Scientist: The surface in question combines helices, strands and loops on a TnsA endonuclease N-terminal domain-containing protein from Arcobacteraceae, and the design meant to cover it is a 63-residue minibinder.

The target sequence, possibly one domain of the protein, is MYDDAITFGQRQIKKNYRSVTGHFPSVKNNKSIGFESLLEKTLFLSLEFDNSVETYQEQPRIMIIKNGKTQKYDVDCFVKRYKKSNLKDALIEVKYLSEFEKNKDIYEKKFNAAKIRSDEIGVDFKFLTELNFNDIYISNIDFLYRFILHLSEDKYDDIILDVLKDKKISALELANLIMKSQSEYQRVSNNIWKLVARNILKTDLENEKVTMKSIVEINNGSN

The starting binder is MFDEAFKEELFEDIKKQIKKLAEEYKRTGDEEILRRVNVILGVAEAYFKKFFEKAKDELYKLL

Modelled complex:
């Protein structure tokens, strides 16, 4: 990738003392991706909901120059963007602010070298902490991600879109307009959240927790 | 919206998807189908752990 400037070592035995904390099921990559921290999981989840992101891959390796010596650096994530987004691909490092502050001089030197190398490659280098993630937004997209693979053949898709034509109403009011009996409530509700998770419907994800009281509407464009 | 009834309905949908994909894989041998099944199993384990643990032997037998 990038004429071998960015490499991925899937067969390499990692020599670190931390185990992988878990695996994140990536829809965009059609595979599970290992994470070592909850902040990495938060990053991956946010990338699934970022419409500029085509794919991403954990643990990209670059060669940096630090103290006059070439060193390997395994970054947390490489992000490939859609060409139409007009955004560069990116190397992203995440770290809790307290960990960064504890070893600030070491990390600043490494990130500066990574920034220089990333510019030579033609990609962005980004360093993020927990302060770069809106807690409300992350909680909402975590809730929504469970619906992302709900069956697409659910009969409610077309009914929901027809009812919402030129309207903004609560998810509860929408469900009440569609269901024939209370026995349909869970199916209709799950299908509403499927459509929100797939960016076909939109709702406020940033300022309040999504509930059945959330106002939903058809997403008529890019967010 | 987080109650067990919502989770149970979604998990039944996951089981149905895995059964459908397993049948298609047996007909076609398409490895992309297995990768998709692995993602769906990952969602089941991450977000539906209680139901997944009870059903995982059944689900893996389909593959």
């Amino acid at each position: 990738m990038y004429d071998d400037a960015i490499t991925f070592g899937q067969r390499q035995i990692k020599k670190n003392y931390r185990s992988v904390t878990g695996h994140f099921p990536s829809v965009k990559n059609n595979k599970s991706i290992g994470f070592e921290s909850l902040l990495e999981k938060t990053l991956f989840l946010s990338l699934e909901f970022d419409n500029s992101v085509e794919t991403y891959q954990e643990q990209p390796r670059i060669m940096i120059i630090k103290n006059g010596k070439t060193q390997k650096y395994d970054v947390d994530c490489f992000v490939k963007r859609y060409k139409k987004s007009n955004l560069k691909d990116a190397l992203i490092e995440v770290k809790y602010l307290s960990e960064f502050e504890k070893n600030k001089d070491i990390y600043e030197k490494k990130f500066n070298a990574a920034k220089i190398r990333s510019d030579e490659i033609g990609v962005d280098f980004k360093f993020l902490t927990e302060l770069n993630f809106n807690d409300i937004y992350i909680s909402n997209i975590d809730f929504l991600y469970r619906f992302i693979l709900h069956l697409s053949e659910d009969k409610y898709d077309d009914i929901i879109l027809d009812v919402l034509k030129d309207k903004k109403i609560s998810a509860l009011e929408l469900a009440n307009l569609i269901m024939k009996s209370q026995s349909e409530y869970q199916r209709v509700s799950n299908n509403i959240w499927k459509l929100v998770a797939r960016n076909i419907l939109k709702t406020d994800l940033e300022n309040e927790k999504v509930t059945m009281k959330s106002i939903v509407e058809i997403n008529n464009g890019s967010n | 919206m987080f109650d067990e009834a919502f989770k149970e309905e979604l998990f039944e949908d996951i089981k149905k998807q895995i059964k459908k994909l397993a049948e298609e894989y047996k007909r076609t041998g398409d490895e992309e189908i297995l990768r998709r099944v692995n993602v769906i199993l990952g969602v089941a384990e991450a977000y539906f752990k209680k139901f997944f643990e009870k059903a995982k032997d059944e689900l893996y037998k389909l593959l």

What does that surface offer?

Colleague: Its helices carry aromatic residues such as F143, F147 and W193, along with polar and charged ones such as D142, R146, Q186 and R187. Strands contribute P25 and N30, and a loop supplies L149, H150 and L151. All the structures and binding effects we discuss are computed estimates, with no experiment behind them.

Scientist: The starting binder is our reference until a candidate surpasses it. What happens with M to I at position 1 together with L to T at position 10?

Colleague: The pair is predicted to be deleterious. Position 1 is in the binder's opening loop and position 10 in its first helix. Neither design settles reliably on the target, so contacts cannot explain the result, and both mutations are dropped.

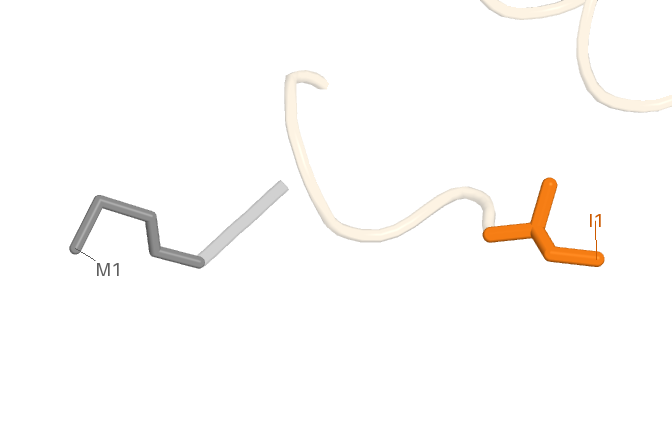
M to I at position 1, with the old binder laid onto the new pose and no target residue near enough to draw; close-ups show old side chains in gray, new ones in orange and target residues in blue. Each close-up shows one of several predicted models, with close polar atoms joined by dashes; the text counts only contacts that most of the models share.

Scientist: What about Q to E at position 17?

Colleague: That candidate is a poorer predicted binder. A neutral amide in the first helix becomes a negative carboxylate, but with the binder's placement uncertain before and after, no target partner can be blamed.

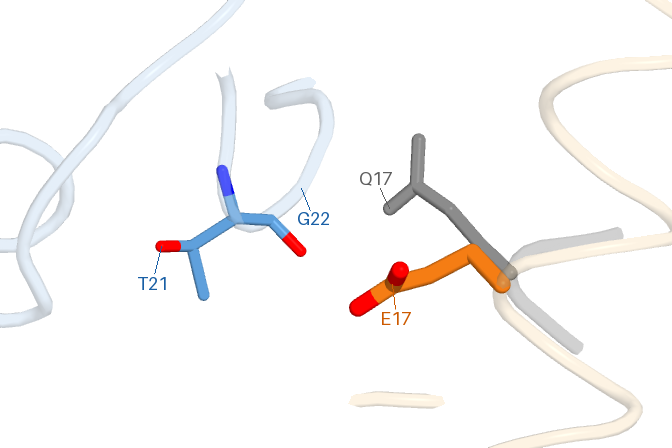
Q to E at position 17, with the old binder laid onto the new pose near target T21 and G22.

Scientist: And L to T at position 10 on its own?

Colleague: It is expected to hurt. Again there is no trustworthy interface to inspect. Threonine is smaller, more polar and less suited to a helix than leucine, any of which might matter. The starting binder remains the reference.

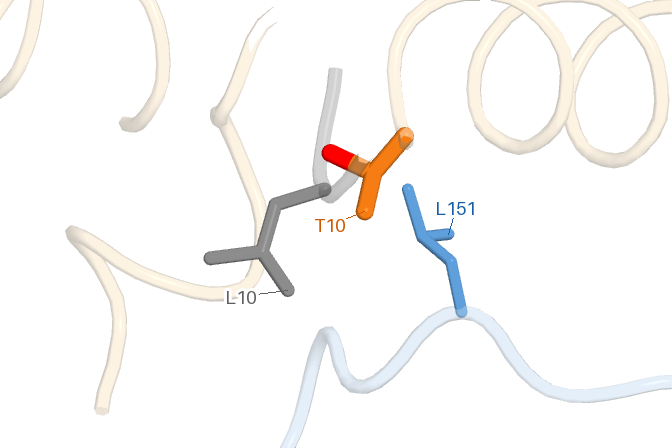
L to T at position 10, with the old binder laid onto the new pose near target L151.

Scientist: How does R to N at position 35, in the second helix, fare?

Colleague: Predicted binding is far stronger, and this becomes the reference. The binder now takes a well-defined position on the target. Yet its N35 only grazes target N30, so direct contact does not explain the gain. Perhaps the long, positive arginine interferes with this arrangement.

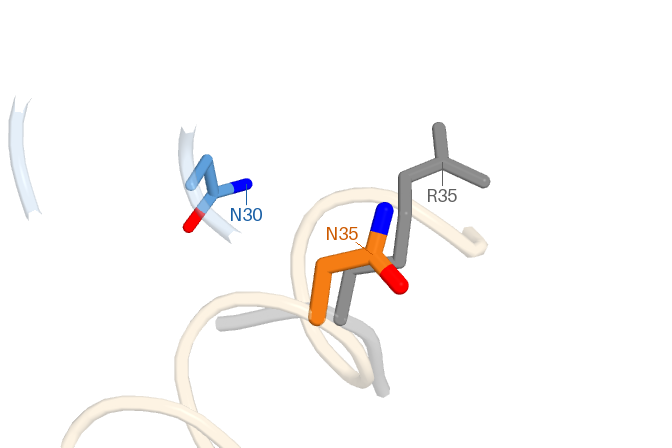
R to N at position 35, beside target N30.

Scientist: With N35 in place, what does E to H at position 9 do?

Colleague: It is predicted to be neutral, so the reference stays. In the first helix, E9 rests against target Q186 and R187. Histidine keeps only Q186, and binder D13 loses its salt bridge to R187. Those losses apparently cost little here, or are offset.

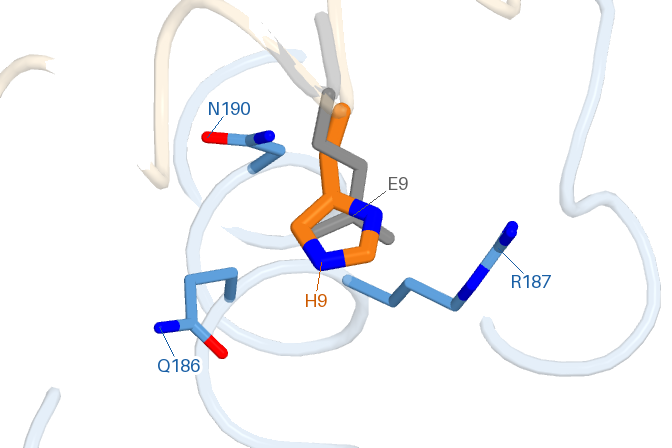
E to H at position 9, with target Q186, R187 and N190.

Scientist: Suppose E to V at position 9 comes with Q to N at position 17.

Colleague: That gives a better predicted binder, and both mutations enter the reference. Valine lies against target Q186 and R187 as glutamate does. Asparagine, like glutamine, hydrogen bonds to the backbone of target L149 and touches L151. The partners are unchanged, and this candidate alone cannot tell us which mutation helps.

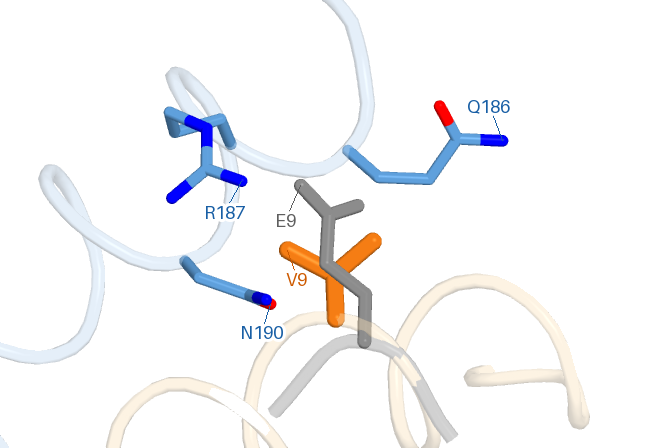
E to V at position 9, with target Q186, R187 and N190.

Scientist: What comes of D to T at position 13 plus R to I at position 36?

Colleague: Predicted binding is far weaker, and neither is kept. In the reference, binder D13 contacts target H150 and forms a salt bridge with R187. Binder R36, on the second helix, hydrogen bonds to target N30 through both backbone and side chain, and leans on L149. The candidate has no dependable placement at all. Removing polar interactions from both helices is a plausible cause, though the mutations cannot be judged separately.

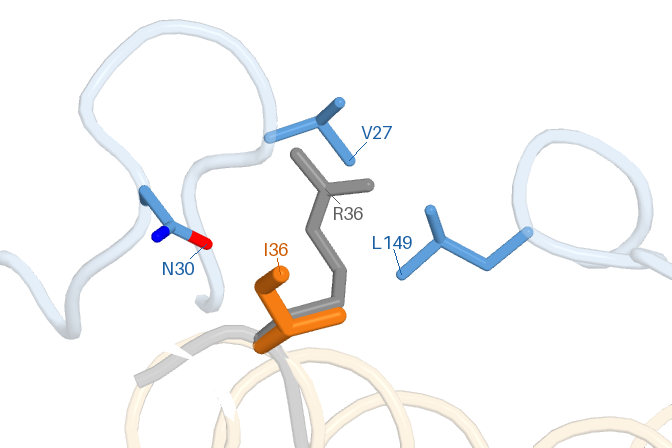
R to I at position 36, with the candidate laid onto the earlier pose beside target V27, N30 and L149.

Scientist: How about F to I at position 48?

Colleague: It is predicted to be strongly deleterious, so phenylalanine stays. F48 sits in a binder loop against target R146, and with isoleucine the binding arrangement becomes uncertain. A flat aromatic ring can cover an arginine side chain in a way that a shorter, branched group probably cannot.

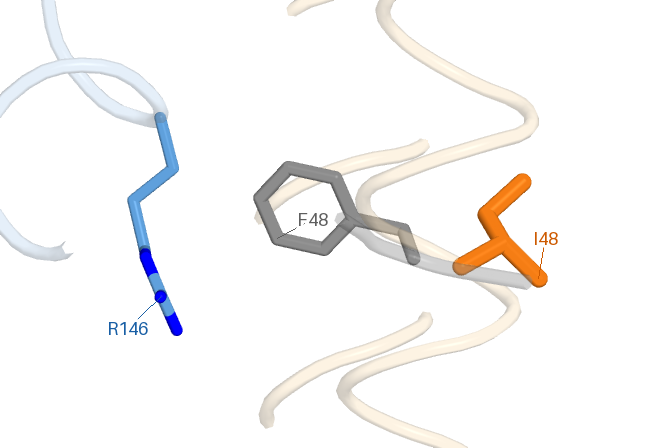
F to I at position 48, with the candidate laid onto the earlier pose beside target R146.

Scientist: What if we take V to E at position 9, leaving N17 in place?

Colleague: The reversal is expected to hurt, and V9 is retained. Glutamate still touches target Q186 and makes a salt bridge with R187, but binder F2 loses contact with target F147. The exposed charge pair may not repay that lost packing. This comparison isolates position 9 and supports valine as a useful part of the earlier double mutation.

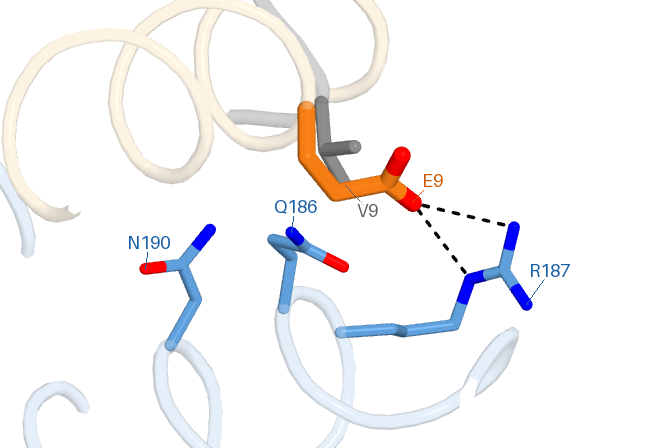
V to E at position 9, with target Q186, R187 and N190.

Scientist: What is the effect of K to D at position 7, also in the first helix?

Colleague: It is predicted to be beneficial, and D7 joins the reference. Lysine makes only glancing contact with target R146, whereas aspartate forms a salt bridge with it. The likely gain is that a positive charge near the arginine gives way to a complementary negative one.

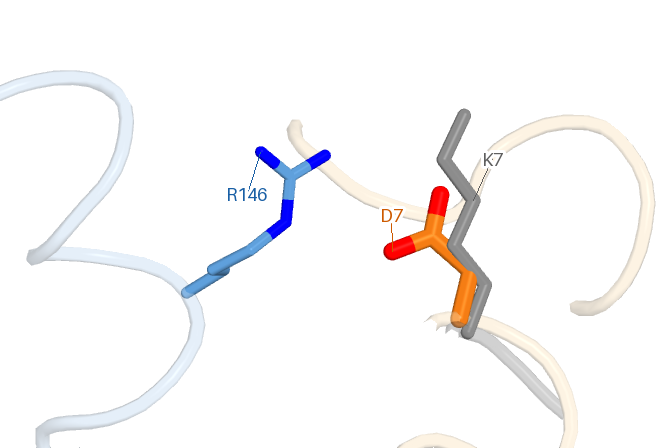
K to D at position 7, beside target R146.

Scientist: And G to Y at position 42, in the second helix?

Colleague: That candidate is inferior by the score and is set aside. Glycine scarcely reaches target P25, while tyrosine presses against P25 and S32. Binder D13 also gains contact with target H150, and binder R36 with target L149. Added contacts do not explain a decline, though the large ring may be awkward to accommodate.

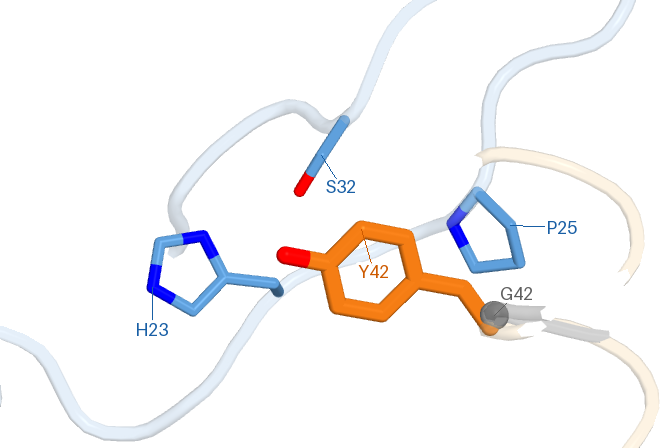
G to Y at position 42, with target H23, P25 and S32.

Scientist: Where does V to M at position 39 lead?

Colleague: To a much poorer predicted binder, so V39 stays. From the second helix, valine nestles among target P25, V27, N30 and K31. Methionine reaches S26 and L149 as well, but elsewhere binder V9 loses target Q186, binder L10 loses target R146, and the backbone of binder E32 loses its hydrogen bond to target N30. The longer side chain seems to push the binder out of register.

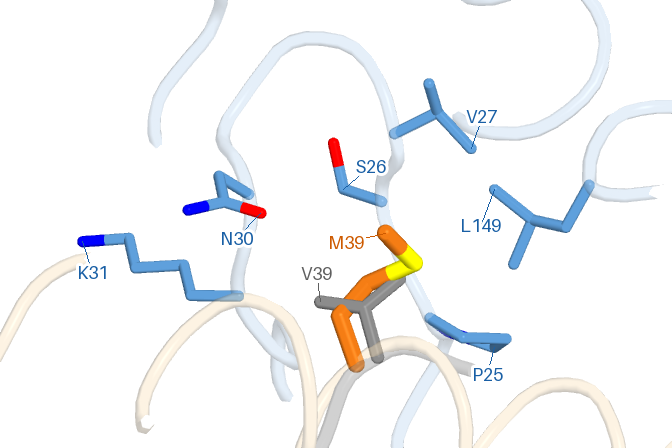
V to M at position 39, among target P25, S26, V27, N30, K31 and L149.

Scientist: What happens on returning N to Q at position 17?

Colleague: Predicted binding is about the same, and the reference keeps N17. In this reference, asparagine simply rests on target L151. Glutamine adds a hydrogen bond to the backbone of target L149, while binder D13 and R36 pick up target H150 and L149, respectively. These additions bring no evident advantage.

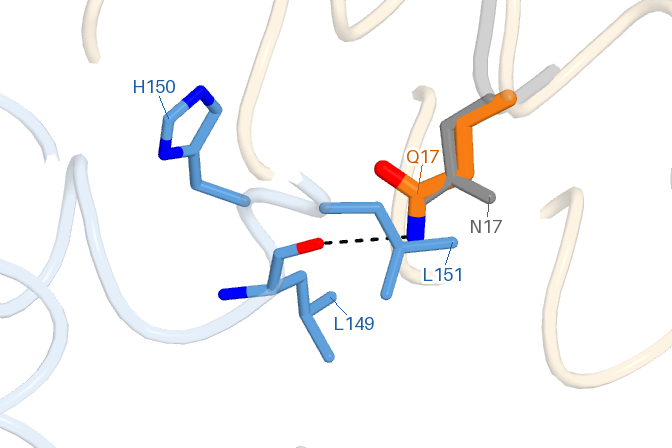
N to Q at position 17, with target L149, H150 and L151.

Scientist: How does N to K at position 35 compare?

Colleague: It is predicted to be neutral, and N35 remains. Either residue just brushes target N30. Since lysine is tolerated, positive charge alone is unlikely to explain the earlier result with arginine. Its bulky guanidinium group may be the difficulty, although the binder has also changed elsewhere.

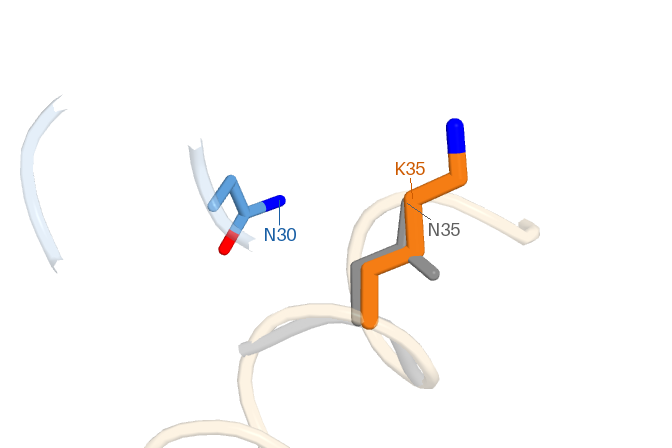
N to K at position 35, beside target N30.

Scientist: What does L to T at position 10 do in the present reference?

Colleague: It is expected to hurt greatly, and leucine is kept. L10 lies against target R146, F147 and H150, while the threonine candidate has no reliable bound position. Leucine probably supplies the nonpolar bulk needed against those rings and the arginine's hydrocarbon stem. The direction agrees with the same mutation in the starting binder.

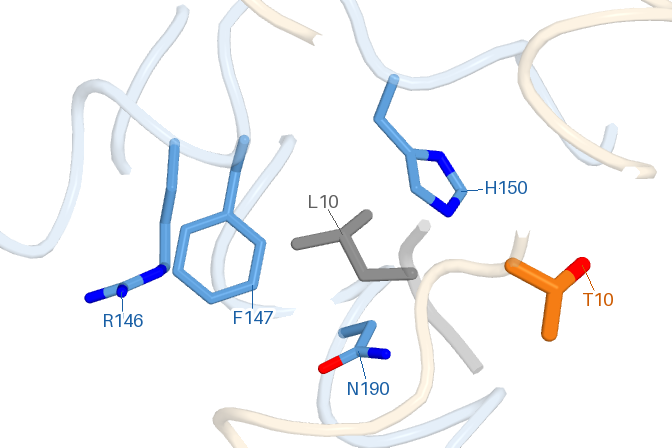
L to T at position 10, with the candidate laid onto the earlier pose beside target R146, F147, H150 and N190.

Scientist: And N to S at position 17?

Colleague: The candidate is about level by the score, so the reference is unchanged. Asparagine's contact with target L151 dwindles to a faint touch with serine, suggesting that little depends on it.

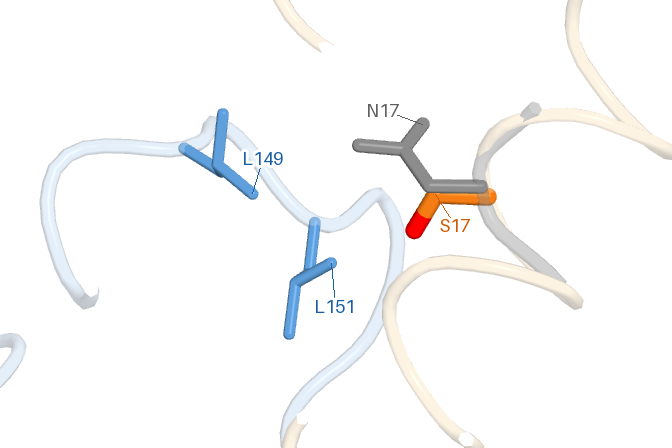
N to S at position 17, with target L149 and L151.

Scientist: Which design is best overall?

Colleague: The one carrying K to D at position 7, E to V at position 9, Q to N at position 17 and R to N at position 35. It is a far better predicted binder than the start, with a confidently modeled interface.

Its sequence is MFDEAFDEVLFEDIKKNIKKLAEEYKRTGDEEILNRVNVILGVAEAYFKKFFEKAKDELYKLL

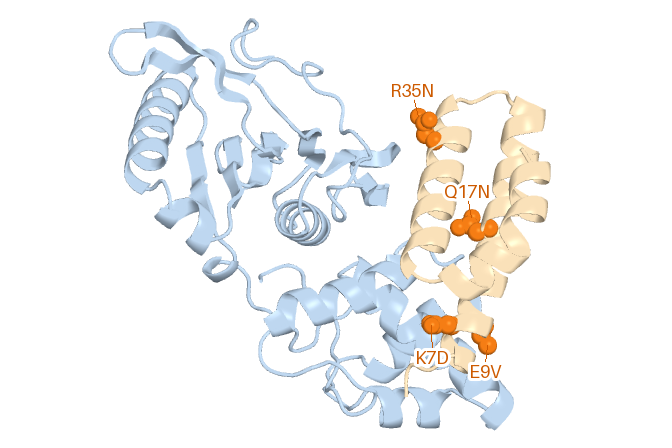
The whole final complex, with the target pale blue, the binder pale orange and side chains that differ from the start as orange spheres.

Scientist: So what does this target want from a binder?

Colleague: The predictions favor surrounding target R146 with an acidic residue at binder position 7, leucine at 10 and an aromatic ring at 48. They also favor compact valines at position 9, against target Q186 and R187, and at 39, against the patch around target P25 and N30. Binder D13 and R36 are best preserved, though the evidence covers them only as a pair.

Other modeled contacts are not probed by mutation. Binder F2 meets target F143, W193 and M212, binder F6 lies along target Y185, Q186 and S189, and binder Y47 hydrogen bonds to target D142 and R146.

Position 17 accepts asparagine, glutamine or serine, and position 35 asparagine or lysine. The predictions disfavor arginine at 35, threonine at 10, isoleucine at 48 and, in the starting binder at least, glutamate at 17. They also favor keeping positions 39 and 42 small, since methionine and tyrosine, respectively, touch more of the target there yet weaken predicted binding.